# Nanobody edits against a Mycoplasmatota thioredoxin family protein

Target, a thioredoxin family protein from Mycoplasmatota: MSVMLINTTKENIKNGLDSGIKILNFHASWCPPCKMLKPVLEELVEKQNIDIYRIDVDEDRDFAKEKQITSIPVTFIYKDGKEVTKLLGYMSYENLLNEINKIK

Starting nanobody, numbered sequentially along the chain: QVQLQESGGGLVAAGGSLRLSCAASGNIGSIYAIGWYRQAPGKERELVASITYDGTTNYADSVKGRFTISRDNAKNTVYLAMASLKPEDTAVYYCAASSVATLDGRYDDESLYSYWGQGTQVTVSS

Folding the sequences together gives this model.
Amino acid sequence: MSVMLINTTKENIKNGLDSGIKILNFHASWCPPCKMLKPVLEELVEKQNIDIYRIDVDEDRDFAKEKQITSIPVTFIYKDGKEVTKLLGYMSYENLLNEINKIK
Amino acid sequence: QVQLQESGGGLVAAGGSLRLSCAASGNIGSIYAIGWYRQAPGKERELVASITYDGTTNYADSVKGRFTISRDNAKNTVYLAMASLKPEDTAVYYCAASSVATLDGRYDDESLYSYWGQGTQVTVSS
Repeated sequence: MSVMLINTTKENIKNGLDSGIKILNFHASWCPPCKMLKPVLEELVEKQNIDIYRIDVDEDRDFAKEKQITSIPVTFIYKDGKEVTKLLGYMSYENLLNEINKIK
Repeated sequence: QVQLQESGGGLVAAGGSLRLSCAASGNIGSIYAIGWYRQAPGKERELVASITYDGTTNYADSVKGRFTISRDNAKNTVYLAMASLKPEDTAVYYCAASSVATLDGRYDDESLYSYWGQGTQVTVSS
């Protein structure tokens, strides 16, 4: 199946985080470091075949509150339905890939 | 991959002025905020002032009205203009850079900053 960078809400993720390595990213349209991170996430999807769910904190405030988001961008790495890593701020493709490889 | 270099420190008499500079290089497009911290001997490091990409500024109460933070985006440099200096302002001053946007606009939490300069000494004599 194709892998995707998916702009969505919590409700529309359903069970999408339940298996394998998945990424949950919180952002906002006004956030420059979030804009800088987007192409890094797109490269990760293309090269590593990892689904990424992107939550706009202004469009799903309840999920942002549930995850206690106080700053953006924030990237969570899930393994088999469990949050295993929380990464704060912009990071390069290489650094993000290194964090993912620690979990494999 | 962001390097920060402070300059402009030195010795100044009480009531005097100094301007500190923080020049950023490297992956500067990822920076959202710059903060100036200071640490006096035997004290914890504290935020003095911060400025965001969109120009929002914050100041510690102890420096409000005396210090001004500003940025020159063309030079990738942030300045701290310090006026009416007091002996209590004596400290090593550090600039620090953050690659996050906070939802409340506050940047006093040191964990928000991934890159730190080496520091520049400011000494205010009586």

All structures and outcomes here were predicted by computation, and none was measured.

## Trial 1: Ser30 to Thr, Ile34 to Thr, Val100 to Ile

These edits made the binder stickier in the prediction, and the result replaced the starting design as the reference. In CDR1, Thr30 kept serine's contact with target Tyr90 and added Met36, plausibly through its extra methyl group. In CDR3, Ile100 stayed against target Leu88 but traded Ser71 for Gly89. Binder Tyr32 also gained target Trp30, while position 34 had no lasting contact before or after. No single edit could be credited.

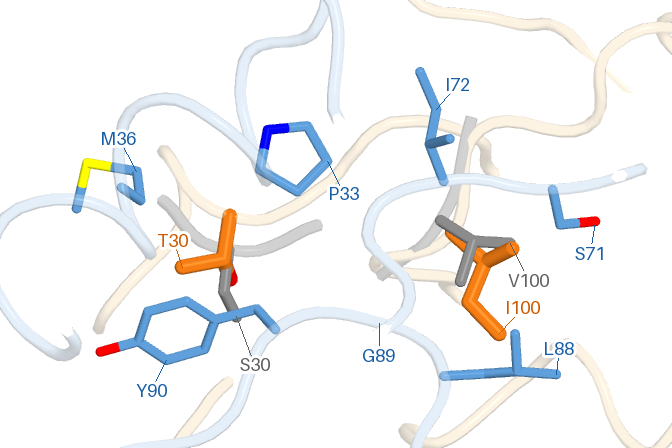
Val100 to Ile and Ser30 to Thr, with old side chains gray, new ones orange, and target residues including Met36, Leu88 and Tyr90 blue. Throughout, dashed lines are the polar contacts of just the one model drawn; the text goes by what most predictions agree on, which may be fewer bonds.

## Trial 2: Ile100 to Val, Ala101 to Lys, Leu103 to Tyr

After these CDR3 edits, the modelled binder held on far more loosely than the reference. Val100 returned to target Ser71 and Leu88. Backbone hydrogen bonds from positions 101 and 103 to target Ile72 and Thr70 survived, but Tyr103 lost leucine's packing against Ile72, and binder Tyr32 left target Trp30. Larger, more polar side chains may have suited this hydrophobic patch poorly.

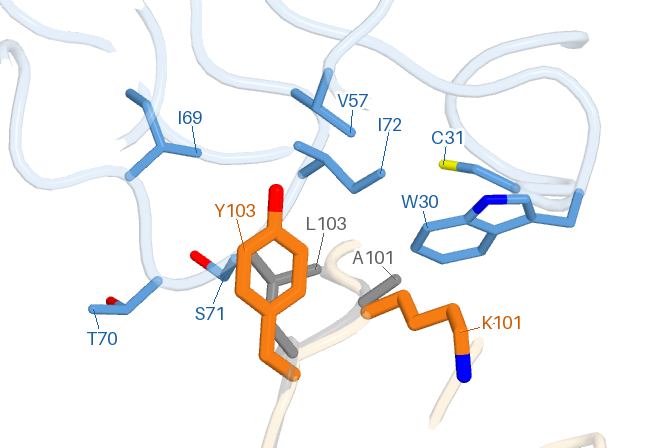
Leu103 to Tyr and Ala101 to Lys, with target Trp30, Thr70 and Ile72.

## Trial 3: Gly29 to Asp, Tyr53 to Asn, Ser99 to Thr, Leu103 to Pro

This variant was predicted to bind much less tightly, and it could not be placed reliably on the target. Proline lacks a backbone NH, so it may have disrupted the hydrogen bonding between binder Leu103 and target Thr70. Asn53, in CDR2, also removed the ring that had rested on target Pro32.

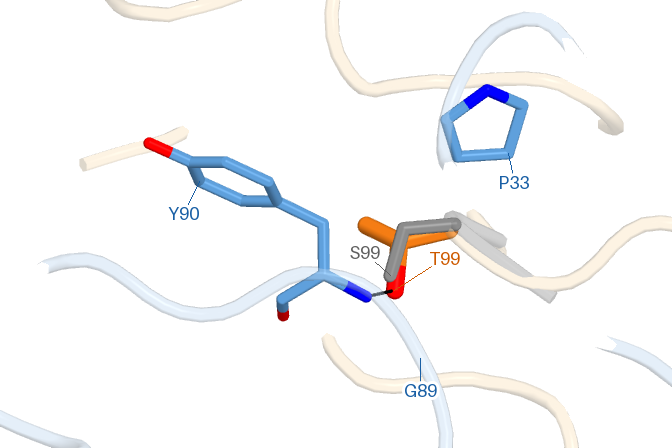
Ser99 to Thr, with target Pro33, Gly89 and Tyr90.

## Trial 4: Ser99 to Ala, Ala101 to Val, Thr102 to Ser

The binder with these CDR3 edits underperformed the reference in the prediction. Ala99 kept the backbone hydrogen bond with target Tyr90 but lost serine's side-chain bond and packing there. Val101 added contacts with target Cys31, Pro33 and Ile72, Ser102 remained peripheral, and binder Tyr32 lost target Trp30. Valine's wider contact evidently did not ensure a better fit.

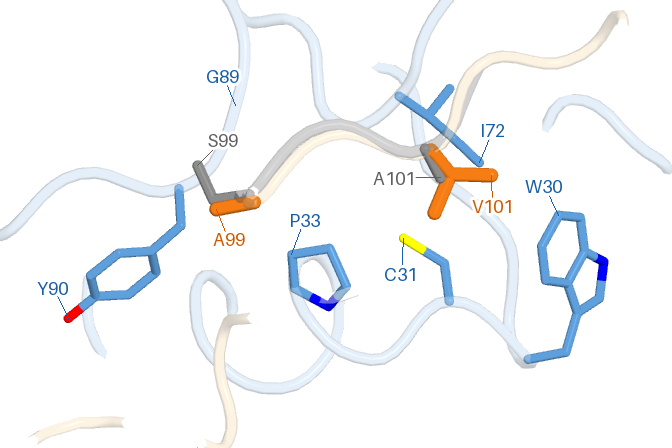
Ala101 to Val and Ser99 to Ala, with target Trp30, Ile72 and Tyr90.

## Trial 5: Tyr32 to Phe, Tyr53 to Gly, Thr102 to Asp

These edits rendered the modelled binder far less sticky, leaving its position uncertain. Binder Tyr32 had covered target Trp30, Pro32 and Pro33, with Tyr53 also on Pro32. Phenylalanine retained a ring but glycine did not, a plausible cause that could not be separated from the new charge at 102.

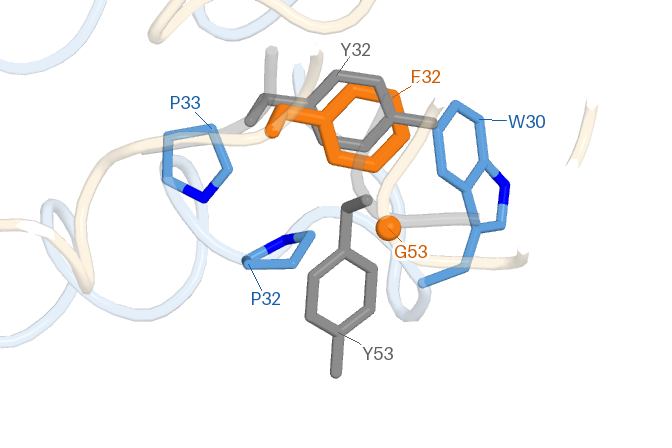
Tyr32 to Phe and Tyr53 to Gly, with target Trp30, Pro32 and Pro33.

## Trial 6: Thr30 to Ser, Tyr53 to Phe, Ser99 to Ala, Ile100 to Thr

After these edits, the predicted hold was far looser than the reference's. Ser30 lost target Met36, and Ala99 lost the side-chain hydrogen bond to target Tyr90. Phe53 and Thr100 kept their predecessors' partners, so the contact changes looked modest for so large a drop.

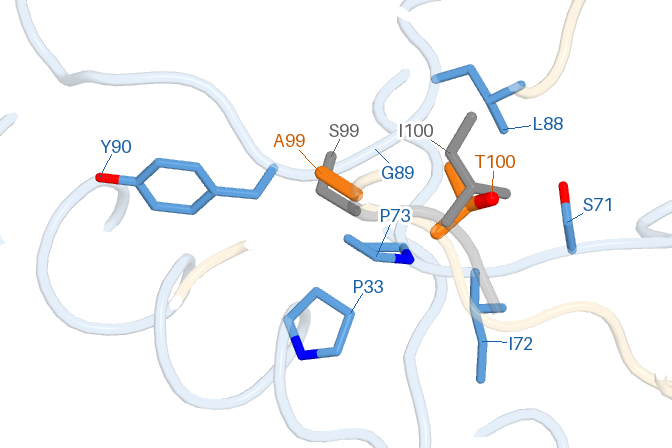
Ser99 to Ala and Ile100 to Thr, with target Leu88, Gly89 and Tyr90.

## Trial 7: Tyr32 to Arg, Tyr53 to Ser, Thr102 to Asn

Following these edits, the binder was expected to bind much less tightly, and no dependable complex emerged. Both tyrosines facing target Pro32 had given way to charged or small polar residues, probably sacrificing the favorable packing of aromatic rings against proline.

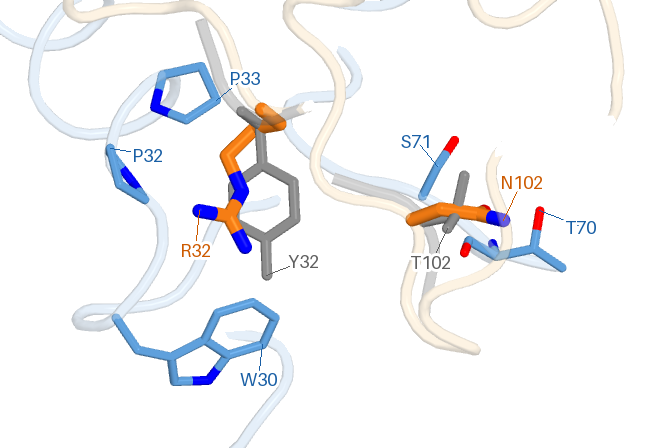
Tyr32 to Arg and Thr102 to Asn, with target Trp30, Pro32 and Ser71.

## Trial 8: Ser99 to Tyr, Leu112 to Ile

This binder fell far short of the reference in predicted binding and had no reliable placement. Binder Leu112 had only grazed target Ser71, whereas Ser99 had bonded to the backbone of target Tyr90. Crowding by the new tyrosine seemed the likelier explanation.

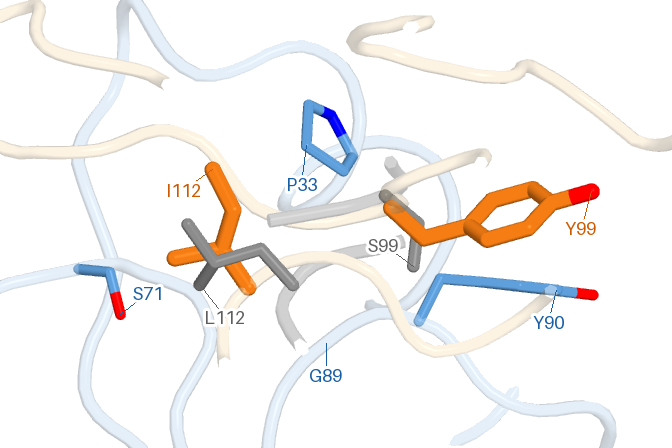
Ser99 to Tyr and Leu112 to Ile, with target Ser71 and Tyr90.

## Trial 9: Ser99 to Arg, Ile100 to Leu

This pair made the binder far less sticky in the model. Arg99 hydrogen-bonded to the backbone of target Leu88 and Tyr90, but the backbone-to-backbone bond and packing with Tyr90 disappeared. Leu100 exchanged target Gly89 for Ser71. The long arginine may have displaced the loop.

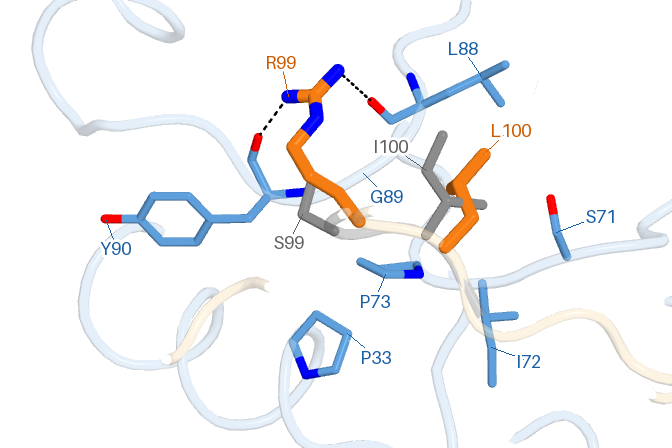
Ser99 to Arg and Ile100 to Leu, with target Ser71, Leu88 and Tyr90.

## Trial 10: Tyr53 to Arg, Ala101 to Trp

After these edits, the computed grip was much looser than the reference's, with no trustworthy arrangement of the chains. Binder Ala101 had lain against target Trp30 while bonding to Ile72, perhaps leaving no room for tryptophan. Losing the ring at 53 could also have contributed.

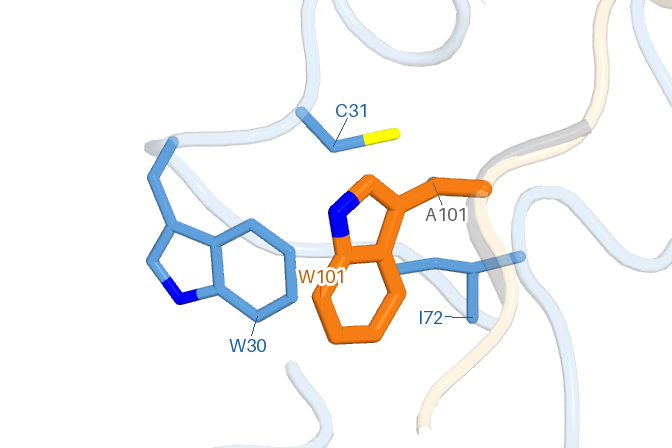
Ala101 to Trp, with target Trp30, Cys31 and Ile72.

## Trial 11: Asn27 to Asp, Gly29 to Met, Thr30 to Pro

Following these CDR1 edits, binding was predicted to be far weaker. Asp27 lost faint contacts with target Met36 and Tyr90, but binder Pro30 still met both, and Met29 settled against Met36. The contacts did not explain the drop, though removing glycine and adding proline may have strained the loop.

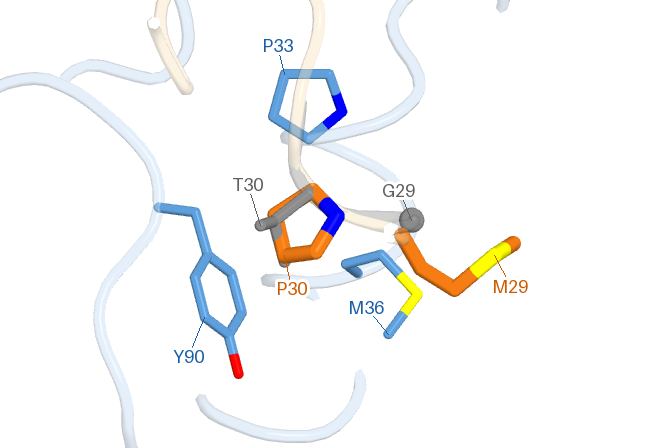
Thr30 to Pro and Gly29 to Met, with target Pro33, Met36 and Tyr90.

## Trial 12: Gly29 to Gln, Tyr53 to Phe, Ile100 to Asn

The binder with these edits was predicted to underperform the reference. Gln29 reached target Met36, and Phe53 stayed on target Pro32. Asn100 hydrogen-bonded to target Ser71 and Gly89 but gave up Leu88, while binder Ser99 lost its backbone pairing with target Tyr90. The new polar bonds apparently did not repay those losses.

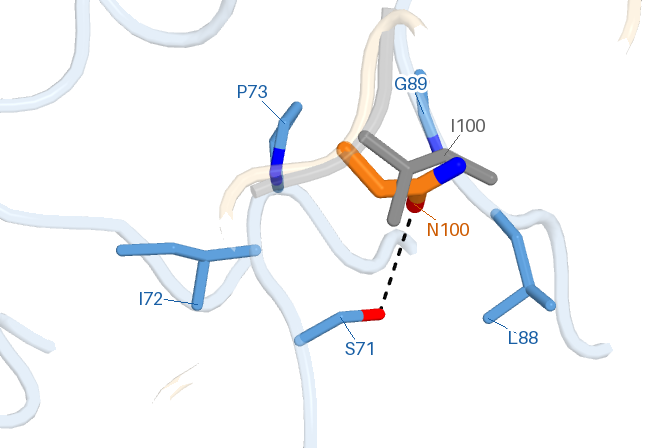
Ile100 to Asn, with target Ser71, Leu88 and Gly89.

## Trial 13: Tyr32 to Trp, Thr102 to Ala

These edits left the modelled binder much less sticky. Binder Trp32 met the same target residues as tyrosine had, and Ala102, like threonine, only brushed target Thr70 and Ser71. The contacts offered no explanation, although the larger ring may have fitted less well.

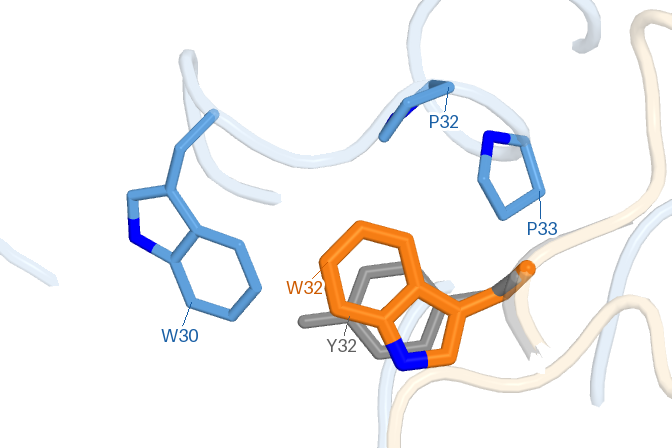
Tyr32 to Trp, with target Trp30, Pro32 and Pro33.

## Trial 14: Tyr53 to Phe, Ser99 to Ala, Ile100 to Thr, Tyr107 to Met

After these edits, the binder was predicted to hold on more tightly, and it became the reference. Phe53 kept target Pro32, Ala99 kept only the backbone bond to target Tyr90, and Thr100 made lighter contact than isoleucine. Binder Leu103 gained target Ile69, while binder Tyr32 lost target Trp30 and Pro32.

The contacts did not readily explain the gain. This design differed from that of trial 6 only in having Thr30 and Met107, so one or both reversed the outcome, even though position 107 had no stable target contact.

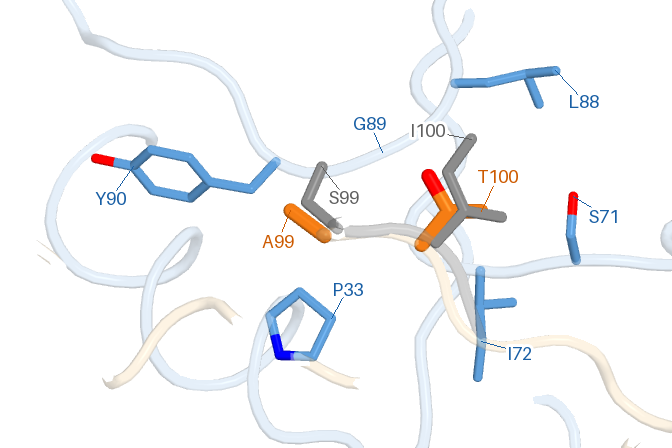
Ser99 to Ala and Ile100 to Thr, with target Ser71, Leu88 and Tyr90.

## Trial 15: Asn27 to His, Tyr32 to Trp, Phe53 to Leu, Tyr115 to Ile

This variant was expected to bind far less tightly than the new reference. His27 lost the hydrogen bond that Asn27 had by then formed with target Tyr90. Binder Trp32 added target Trp30 and Pro32, Leu53 stayed on Pro32, and position 115 remained off the interface. The lost bond or either ring change could have been responsible.

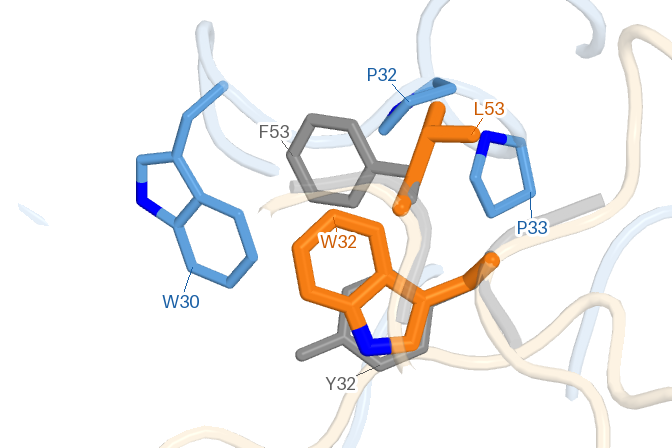
Tyr32 to Trp and Phe53 to Leu, with target Trp30, Pro32 and Pro33.

## Trial 16: Ile31 to Leu, Phe53 to Leu

The binder with both leucines trailed the reference in computed binding. Position 31 still skimmed target Pro32, and position 53 still lay against it. A flat ring probably suited that proline better than a branched chain, although the edit at 53 was not isolated.

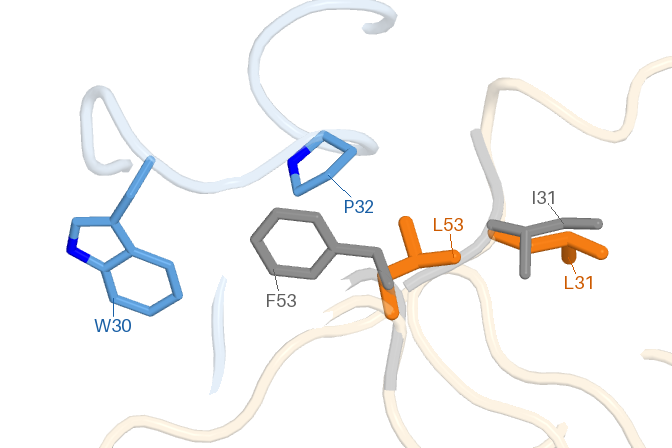
Phe53 to Leu and Ile31 to Leu, with target Trp30 and Pro32.

## Trial 17: Thr52 to Leu, Tyr113 to Trp

These edits rendered the binder stickier in the prediction and were kept. Neither position 52 in CDR2 nor 113 in CDR3 consistently touched the target, before or after. Binder Phe53 gained target Trp30, however, suggesting an indirect effect on loop positioning.

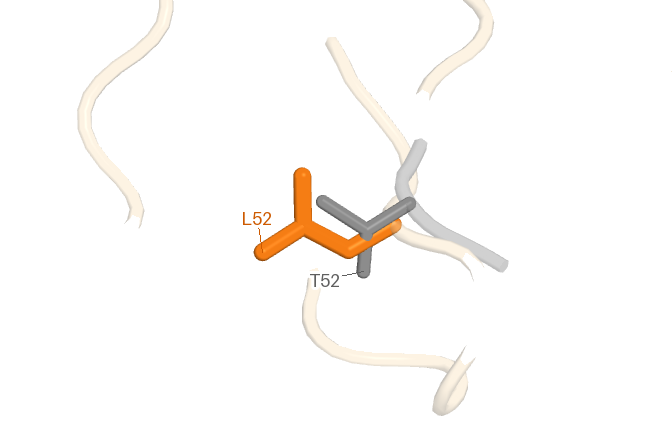
Thr52 to Leu, with no target residue near enough to be drawn.

## The final design and what the predictions favored

Trial 17 gave the best design, predicted to bind far better than the start, with the edits of trials 1, 14 and 17 applied in turn: QVQLQESGGGLVAAGGSLRLSCAASGNIGTIYATGWYRQAPGKERELVASILFDGTTNYADSVKGRFTISRDNAKNTVYLAMASLKPEDTAVYYCAASATATLDGRMDDESLWSYWGQGTQVTVSS

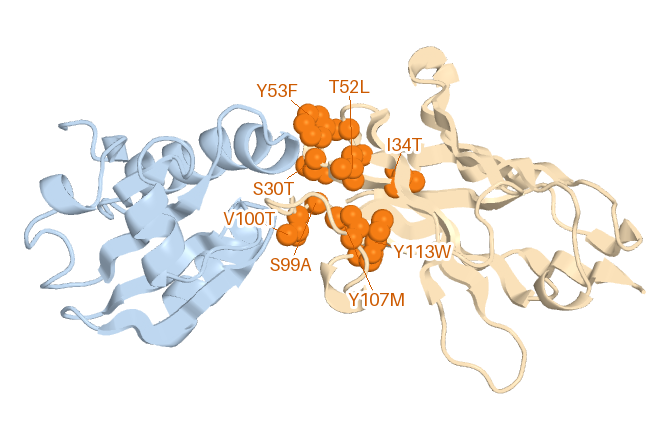
The final complex, with the target pale blue, the binder pale orange, and side chains that differ from the start as orange spheres.

The predictions favored a CDR3 whose backbone at 99, 101 and 103 hydrogen-bonded to target Tyr90, Ile72 and Thr70, respectively. That arrangement did best with small Ser or Ala at 99, Ala at 101, and hydrophobic Leu at 103. Beta-branched Ile or Thr at 100 suited target Leu88 and Gly89.

Beyond CDR3, the favored binder placed Thr30 against target Met36 and Tyr90, and the aromatic Tyr32 and Phe53 over the target patch of Trp30, Pro32 and Pro33. Every improvement also included an edit away from direct contact.

The changes to avoid, all inferred from combined edits, were bulky residues at 99 or 101, Trp or Arg at 32, non-aromatic residues at 53, and proline at 30 or 103.